Ranking nanobody variants against LC3C

The target is microtubule associated protein 1 light chain 3 gamma (LC3C), from Laurasiatheria.

Target sequence: MQTPQKTQSLRPFKQRKSLATRQEEVAGIRAKFPNKIPVIVERYPREKFLPPLDKTKFLVPQELTMTQFLSIIRSRLVLGASEAFYLLVNNKSLVSMSVTMAEVYRDYQDEDGFVYVTYASQEMFGCLAPGRPCRPLQ

Starting nanobody: EVKLVESGGGLVQPGGSLRLSCAASGFTFSIYLMGWYRQTPGKQRDLVADINRNGITIYGDSVKGRFTISRDNTKNTVYLQMNSLKPEDTAVYYCAAVILRWDETSYWGQGTQVTVSS

In silico complex, binder last:
Amino acid sequence: MQTPQKTQSLRPFKQRKSLATRQEEVAGIRAKFPNKIPVIVERYPREKFLPPLDKTKFLVPQELTMTQFLSIIRSRLVLGASEAFYLLVNNKSLVSMSVTMAEVYRDYQDEDGFVYVTYASQEMFGCLAPGRPCRPLQ
Amino acid sequence: EVKLVESGGGLVQPGGSLRLSCAASGFTFSIYLMGWYRQTPGKQRDLVADINRNGITIYGDSVKGRFTISRDNTKNTVYLQMNSLKPEDTAVYYCAAVILRWDETSYWGQGTQVTVSS
């Protein structure tokens, strides 16, 4: 695989697909798996340190906590043990790491039916979240 | 055919120990997050412990320090060592296999009963 020289094919998911297409995808997958949450995971737009994920679309069991979800995303990013990052819902909201994906879906789903999650390094995130410590996954 | 078969449950006195095993077949075990959940009648299943493909573990608050999850990818088996058992640990314990893919499901075992009673 060549190292990417440009990232034009990595435009935000909402810019790559129309609302109607996104709604159809959610409706289709929810019909097959009503107890799973469709989630889009993208790199924070100005992120300079964390690598891109290999996949953008995920189907997540509703019982999974944000801690468990972060653990899985960490493993896909192939980060070193000391590298910290955190997840933002809707590109701005830190949620409790103990909430389930069912709770995140209830409170934060987009009009298209996806939940949108962004990952960011601590270095890029320092002024975004009031009062909540970043906690790397153990 | 995917199978998750729990074993090792039973009746034990408070302060005792049990070791649960979950033998897996029909899928690529090594890439799944493996976990143990427990359920009492009328309640939702609660996370007891899980272990991801890289060996990183998560424990429920009520079992931390008493229970240990481990996996053996050569035997396609996940284990739960339960020490210092209490009556509130009484439940049906379920093995679960979780992977995050579009268009894929997670799997559950049939459960094994653990009863802690004097």
């Amino acid at each position: 695989m060549q190292t990417p020289q440009k990232t034009q094919s990595l435009r935000p998911f909402k810019q790559r697909k129309s609302l109607a297409t996104r709604q159809e995808e959610v409706a289709g997958i929810r019909a097959k798996f009503p107890n799973k949450i469709p989630v889009i995971v993208e790199r924070y737009p100005r992120e300079k340190f964390l690598p891109p994920l290999d996949k953008t679309k995920f189907l997540v069991p509703q019982e999974l906590t944000m801690t468990q979800f972060l653990s899985i995303i960490r493993s896909r990013l192939v980060l070193g043990a000391s590298e910290a990052f955190y997840l933002l819902v809707n590109n701005k909201s830190l949620v409790s790491m103990s909430v389930t994906m069912a709770e995140v879906y209830r409170d934060y789903q987009d009009e298209d039916g996806f939940v949108y999650v962004t990952y960011a390094s601590q270095e890029m995130f320092g002024c975004l979240a009031p009062g909540r410590p970043c906690r790397p996954l153990q | 055919e995917v199978k998750l078969v729990e074993s090792g449950g039973g009746l034990v006195q408070p302060g005792g120990s049990l070791r649960l095993s979950c033998a897996a077949s029909g899928f690529t075990f090594s890439i799944y997050l493996m976990g143990w959940y427990r359920q009492t009648p009328g309640k939702q299943r609660d996370l007891v412990a899980d272990i991801n493909r890289n060996g990183i573990t998560i424990y429920g608050d009520s079992v931390k320090g008493r229970f240990t999850i481990s996996r053996d990818n050569t035997k396609n088996t996940v284990y739960l060592q339960m020490n210092s058992l209490k009556p509130e640990d009484t439940a049906v314990y379920y093995c679960a296999a979780v992977i995050l893919r579009w268009d894929e499901t997670s799997y559950w075992g049939q459960g094994t009963q653990v009863t802690v009673s004097s």

All structures and binding outcomes here are computed, and none has been measured.

The first design changes binder leucine 100 to valine, in CDR3 (numbering runs sequentially along each chain). Leu100 sits against a hydrophobic patch formed by target Phe58, Val60, Phe69 and Ile72. The predicted affinity with valine exceeds that of the starting design, so this becomes the best design so far. Val100 keeps those contacts and adds a backbone-to-backbone hydrogen bond with Leu59, on a target strand. Valine favors an extended backbone, which may help the loop pair with that strand.

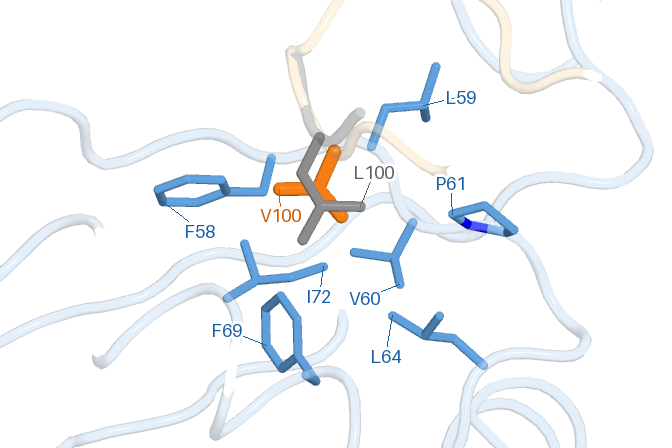
Leucine 100 to valine, with the old side chain gray, the new one orange, and target residues including Phe58, Leu59, Val60 and Ile72 blue. Here and below, any dashes link polar atoms that lie close in one sampled model; some don't hold up in repeat predictions, and the text doesn't count them.

With Val100 carried forward, the next replacement is tryptophan 102 to proline. This CDR3 tryptophan lies against target Ile29, Pro38, Lys57, Phe58 and Phe114. The change is predicted to hurt binding badly, and no reliable complex emerges. Proline removes a broad aromatic surface and restricts the backbone, and either could be responsible.

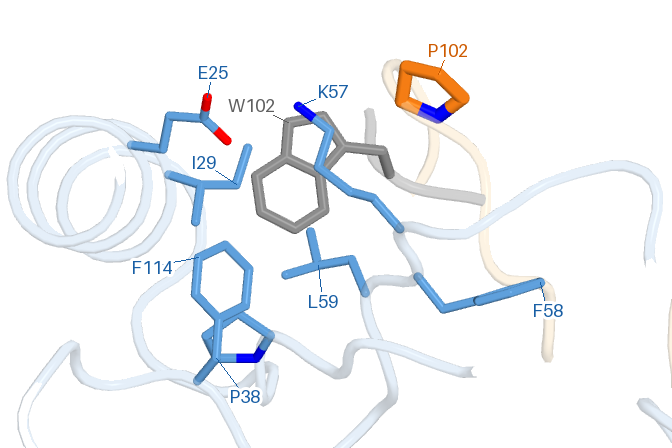
Tryptophan 102 to proline, overlaid on the earlier pose near target Ile29, Pro38, Phe58 and Phe114.

Serine 106 to methionine alters a CDR3 residue that only grazes target Lys36 and Pro61. With methionine in place, the binder is expected to bind far worse than the best design so far. Its placement becomes uncertain, perhaps because a long, nonpolar side chain fits poorly beside the lysine.

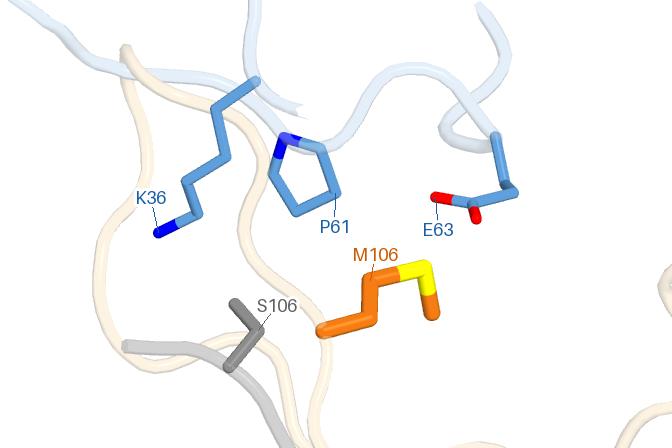
Serine 106 to methionine, overlaid on the earlier pose near target Lys36, Pro61 and Glu63.

In CDR2, isoleucine 58 to aspartate replaces a side chain resting on Thr67 and Gln68 of a target helix. The modelled binder is much looser than the best design so far and has no dependable binding position. Aspartate probably gives up nonpolar packing while putting a charge where it would be partly shielded from water.

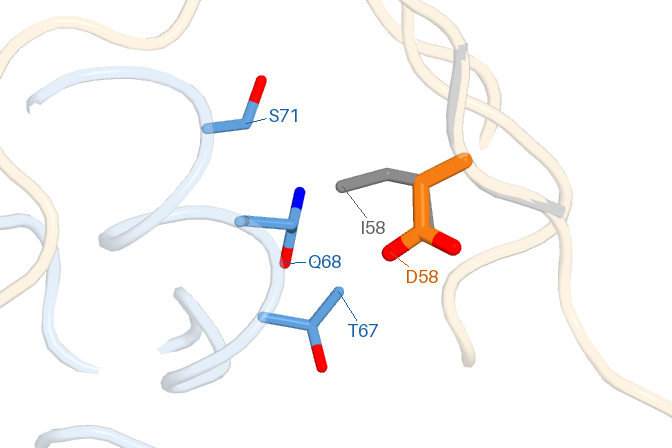
Isoleucine 58 to aspartate, overlaid on the earlier pose near target Thr67, Gln68 and Ser71.

Back in CDR3, the next design changes aspartate 103 to leucine. Asp103 only brushes target Phe33 in the best design so far, although it forms a salt bridge with target Lys32 in the starting complex. As a result of the replacement, computed affinity drops sharply. The complex is too uncertain to read contacts from, but the negative charge may matter more than that light touch suggests.

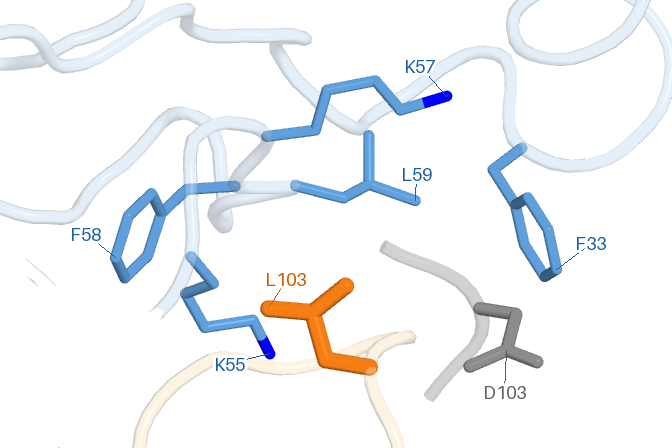
Aspartate 103 to leucine, with target Phe33, Lys55, Lys57, Phe58 and Leu59.

Tryptophan 102 to tyrosine puts a different aromatic residue at the CDR3 position that meets target Ile29, Pro38, Lys57, Phe58 and Phe114. Carrying tyrosine, the binder is predicted to attach much less firmly, and it finds no well-defined placement. Together with the proline result, this suggests that the site depends on the size and shape of tryptophan's double ring.

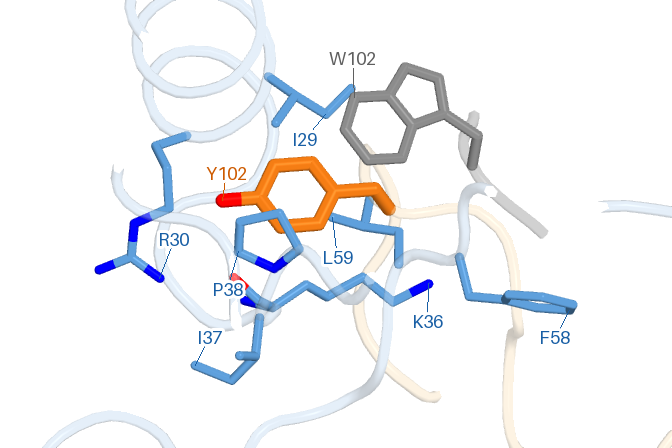
Tryptophan 102 to tyrosine, overlaid on the earlier pose near target Ile29, Pro38, Phe58 and Leu59.

Valine 100 to tryptophan enlarges the CDR3 residue that touches target Phe58, Val60, Phe69 and Ile72 and pairs with the backbone of Leu59. The predicted affinity trails that of the best design so far by a wide margin, with no trustworthy bound structure. Since the patch accommodates both leucine and valine, tryptophan is probably too bulky.

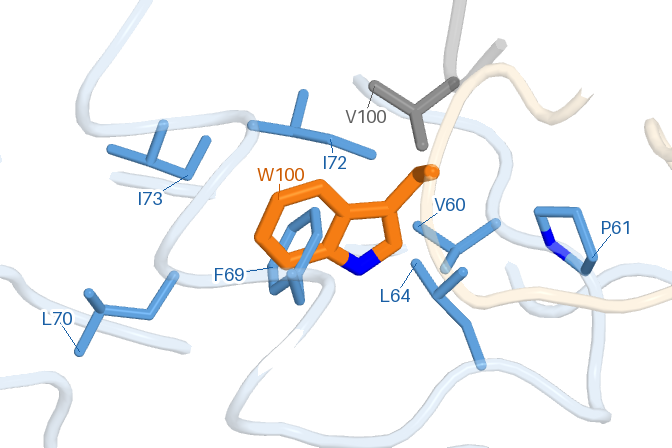
Valine 100 to tryptophan, overlaid on the earlier pose near target Val60, Leu64, Phe69 and Ile72.

Threonine 105 to glutamine changes a CDR3 residue in faint contact with target Phe33 and Lys36. The change greatly helps predicted binding, making this the best design so far. Gln105 settles against target Phe33, and binder Ser106 gains a hydrogen bond to target Lys36, while binder Val100 loses touch with target Phe69. The longer side chain may reach the ring more easily and shift the loop toward the lysine.

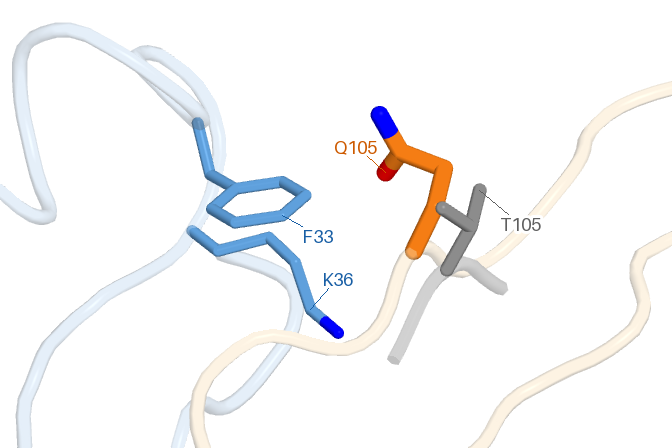
Threonine 105 to glutamine, with target Phe33 and Lys36.

Starting now from Val100 and Gln105, the next design changes glutamine 105 to proline, at the contact with target Phe33. With proline in place, the binder is expected to bind far worse. No convincing complex results, possibly because proline both shortens the side chain's reach and distorts the neighboring backbone.

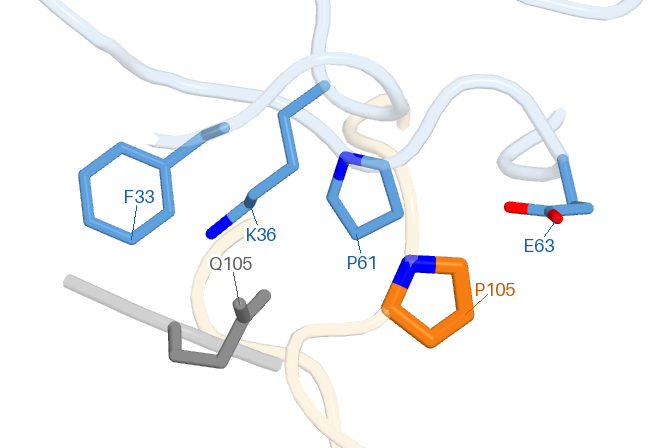
Glutamine 105 to proline, overlaid on the earlier pose near target Phe33, Lys36 and Pro61.

Glutamine 105 to leucine puts a nonpolar side chain at that same contact with target Phe33. This binder is modelled as much looser than the best design so far. Yet Leu105 still lies against Phe33, and binder Trp102 gains contact with target Leu59, so the contacts do not explain the loss. Glutamine's advantage over threonine, proline and leucine may come from combining length with a polar tip.

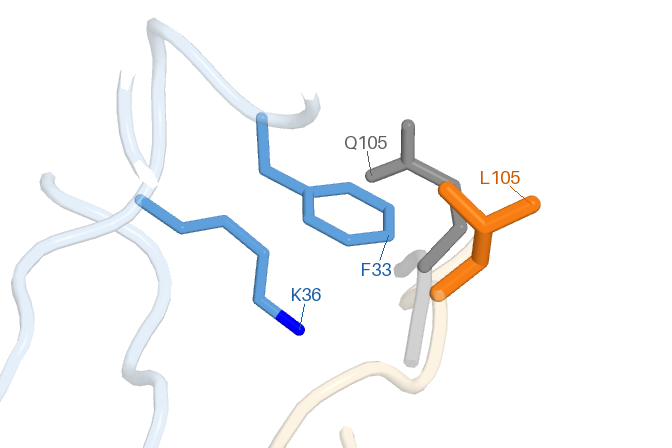
Glutamine 105 to leucine, with target Phe33 and Lys36.

Arginine 101 to tyrosine replaces a CDR3 residue that just skims target Leu59. As a result, predicted affinity decreases. Tyr101 makes only glancing contact with target Lys36, Leu59 and Arg76, so the ring seems to find little to pack against, though the contacts give no clear cause for the decline.

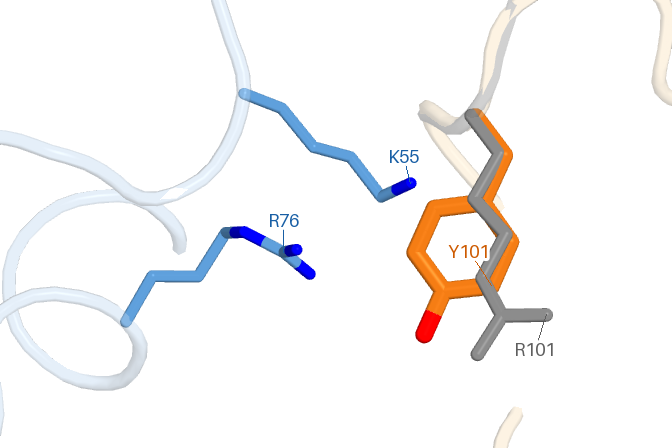
Arginine 101 to tyrosine, with target Lys55 and Arg76.

Next is aspartate 103 to tryptophan. In the best design so far, this CDR3 aspartate rests on target Ile29 and again forms the salt bridge with target Lys32. Carrying tryptophan, the binder is expected to hold on far less firmly, and its position is unresolved. Leucine and tryptophan both remove the charge and add bulk, which suggests a preference for a small acidic residue here.

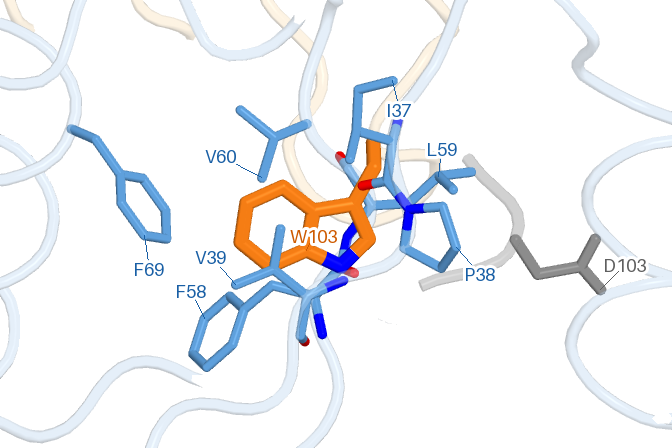
Aspartate 103 to tryptophan, overlaid on the earlier pose with target Pro38, Phe58, Val60 and Phe69.

Serine 106 to leucine changes the CDR3 residue that now hydrogen bonds to target Lys36. The computed affinity falls far short of that of the best design so far, and no reliable arrangement appears. Like methionine, leucine is larger than serine and lacks its hydroxyl, so a small polar side chain probably suits this spot.

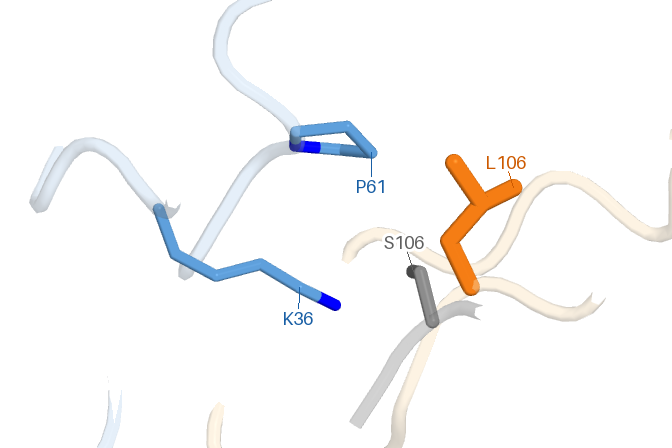
Serine 106 to leucine, with target Lys36 and Pro61.

Near the base of CDR3, valine 98 to leucine lengthens a side chain that leans on target Pro61. The change is predicted to help binding, and this becomes the best design so far. Leu98 keeps the Pro61 contact. Elsewhere, binder Tyr37 gains contact with target Glu63 and binder Trp102 with target Leu59, while binder Leu33 loses target Ile72. The gain may therefore come from a small reseating of the whole interface.

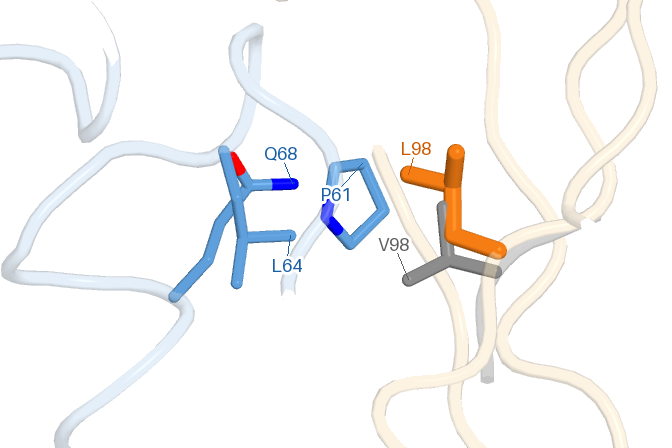
Valine 98 to leucine, with target Pro61, Leu64 and Gln68.

With Leu98 also retained, glutamate 104 to valine alters a CDR3 residue that makes a backbone hydrogen bond with target Lys36. With valine in place, the binder is expected to bind far worse, and the complex is poorly defined. A backbone bond alone does not explain this side-chain preference. Glutamate may support the loop's shape or complement the target's nearby lysines.

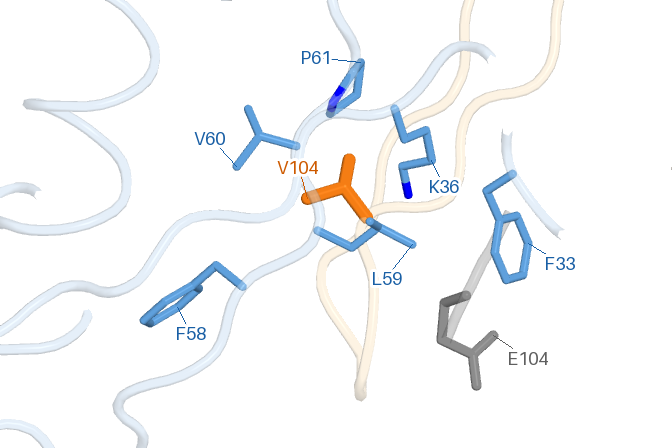
Glutamate 104 to valine, overlaid on the earlier pose near target Phe33, Lys36 and Leu59.

The best design overall combines leucine 100 to valine, threonine 105 to glutamine and valine 98 to leucine. Its predicted binding is far better than that of the starting nanobody, and its interface is modelled with confidence.

Final sequence: EVKLVESGGGLVQPGGSLRLSCAASGFTFSIYLMGWYRQTPGKQRDLVADINRNGITIYGDSVKGRFTISRDNTKNTVYLQMNSLKPEDTAVYYCAALIVRWDEQSYWGQGTQVTVSS

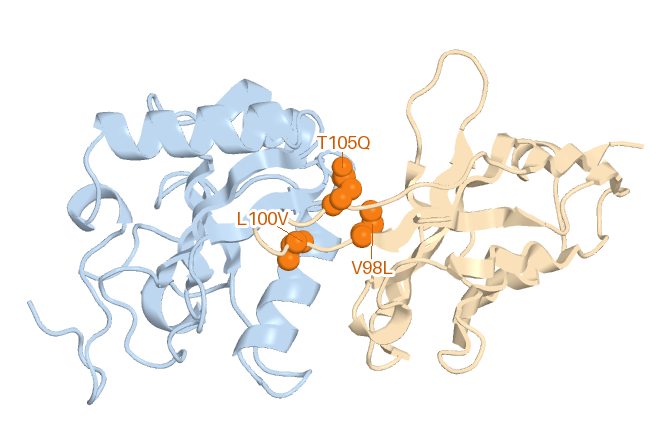
The whole final complex, with the target pale blue, the binder pale orange, and the side chains that differ from the start as orange spheres.

For this target, the predictions favor a CDR3 with closely fitted hydrophobic residues followed by polar ones. The hydrophobic part is binder Leu98 on target Pro61, a compact Val100 against target Phe58, Val60 and Ile72 with its backbone paired to Leu59, and Trp102 in the site around target Ile29, Pro38 and Phe114. The polar part is binder Asp103 opposite target Lys32, Gln105 against target Phe33, and Glu104 and a small Ser106 by target Lys36, which also makes a backbone hydrogen bond with binder Ile99.

Outside CDR3, the favored design surrounds target Gln68 with hydrogen bonds from binder Tyr37 and Asp50 and nonpolar packing from Leu47 and Ile58, while binder Tyr37 and Trp108 rest against target Glu63. Of these binder positions, only 58 is varied here. The predictions argue against aspartate at 58, tryptophan at 100, tyrosine at 101, smaller residues at 102, proline at 102 or 105, and hydrophobic replacements across 103 to 106.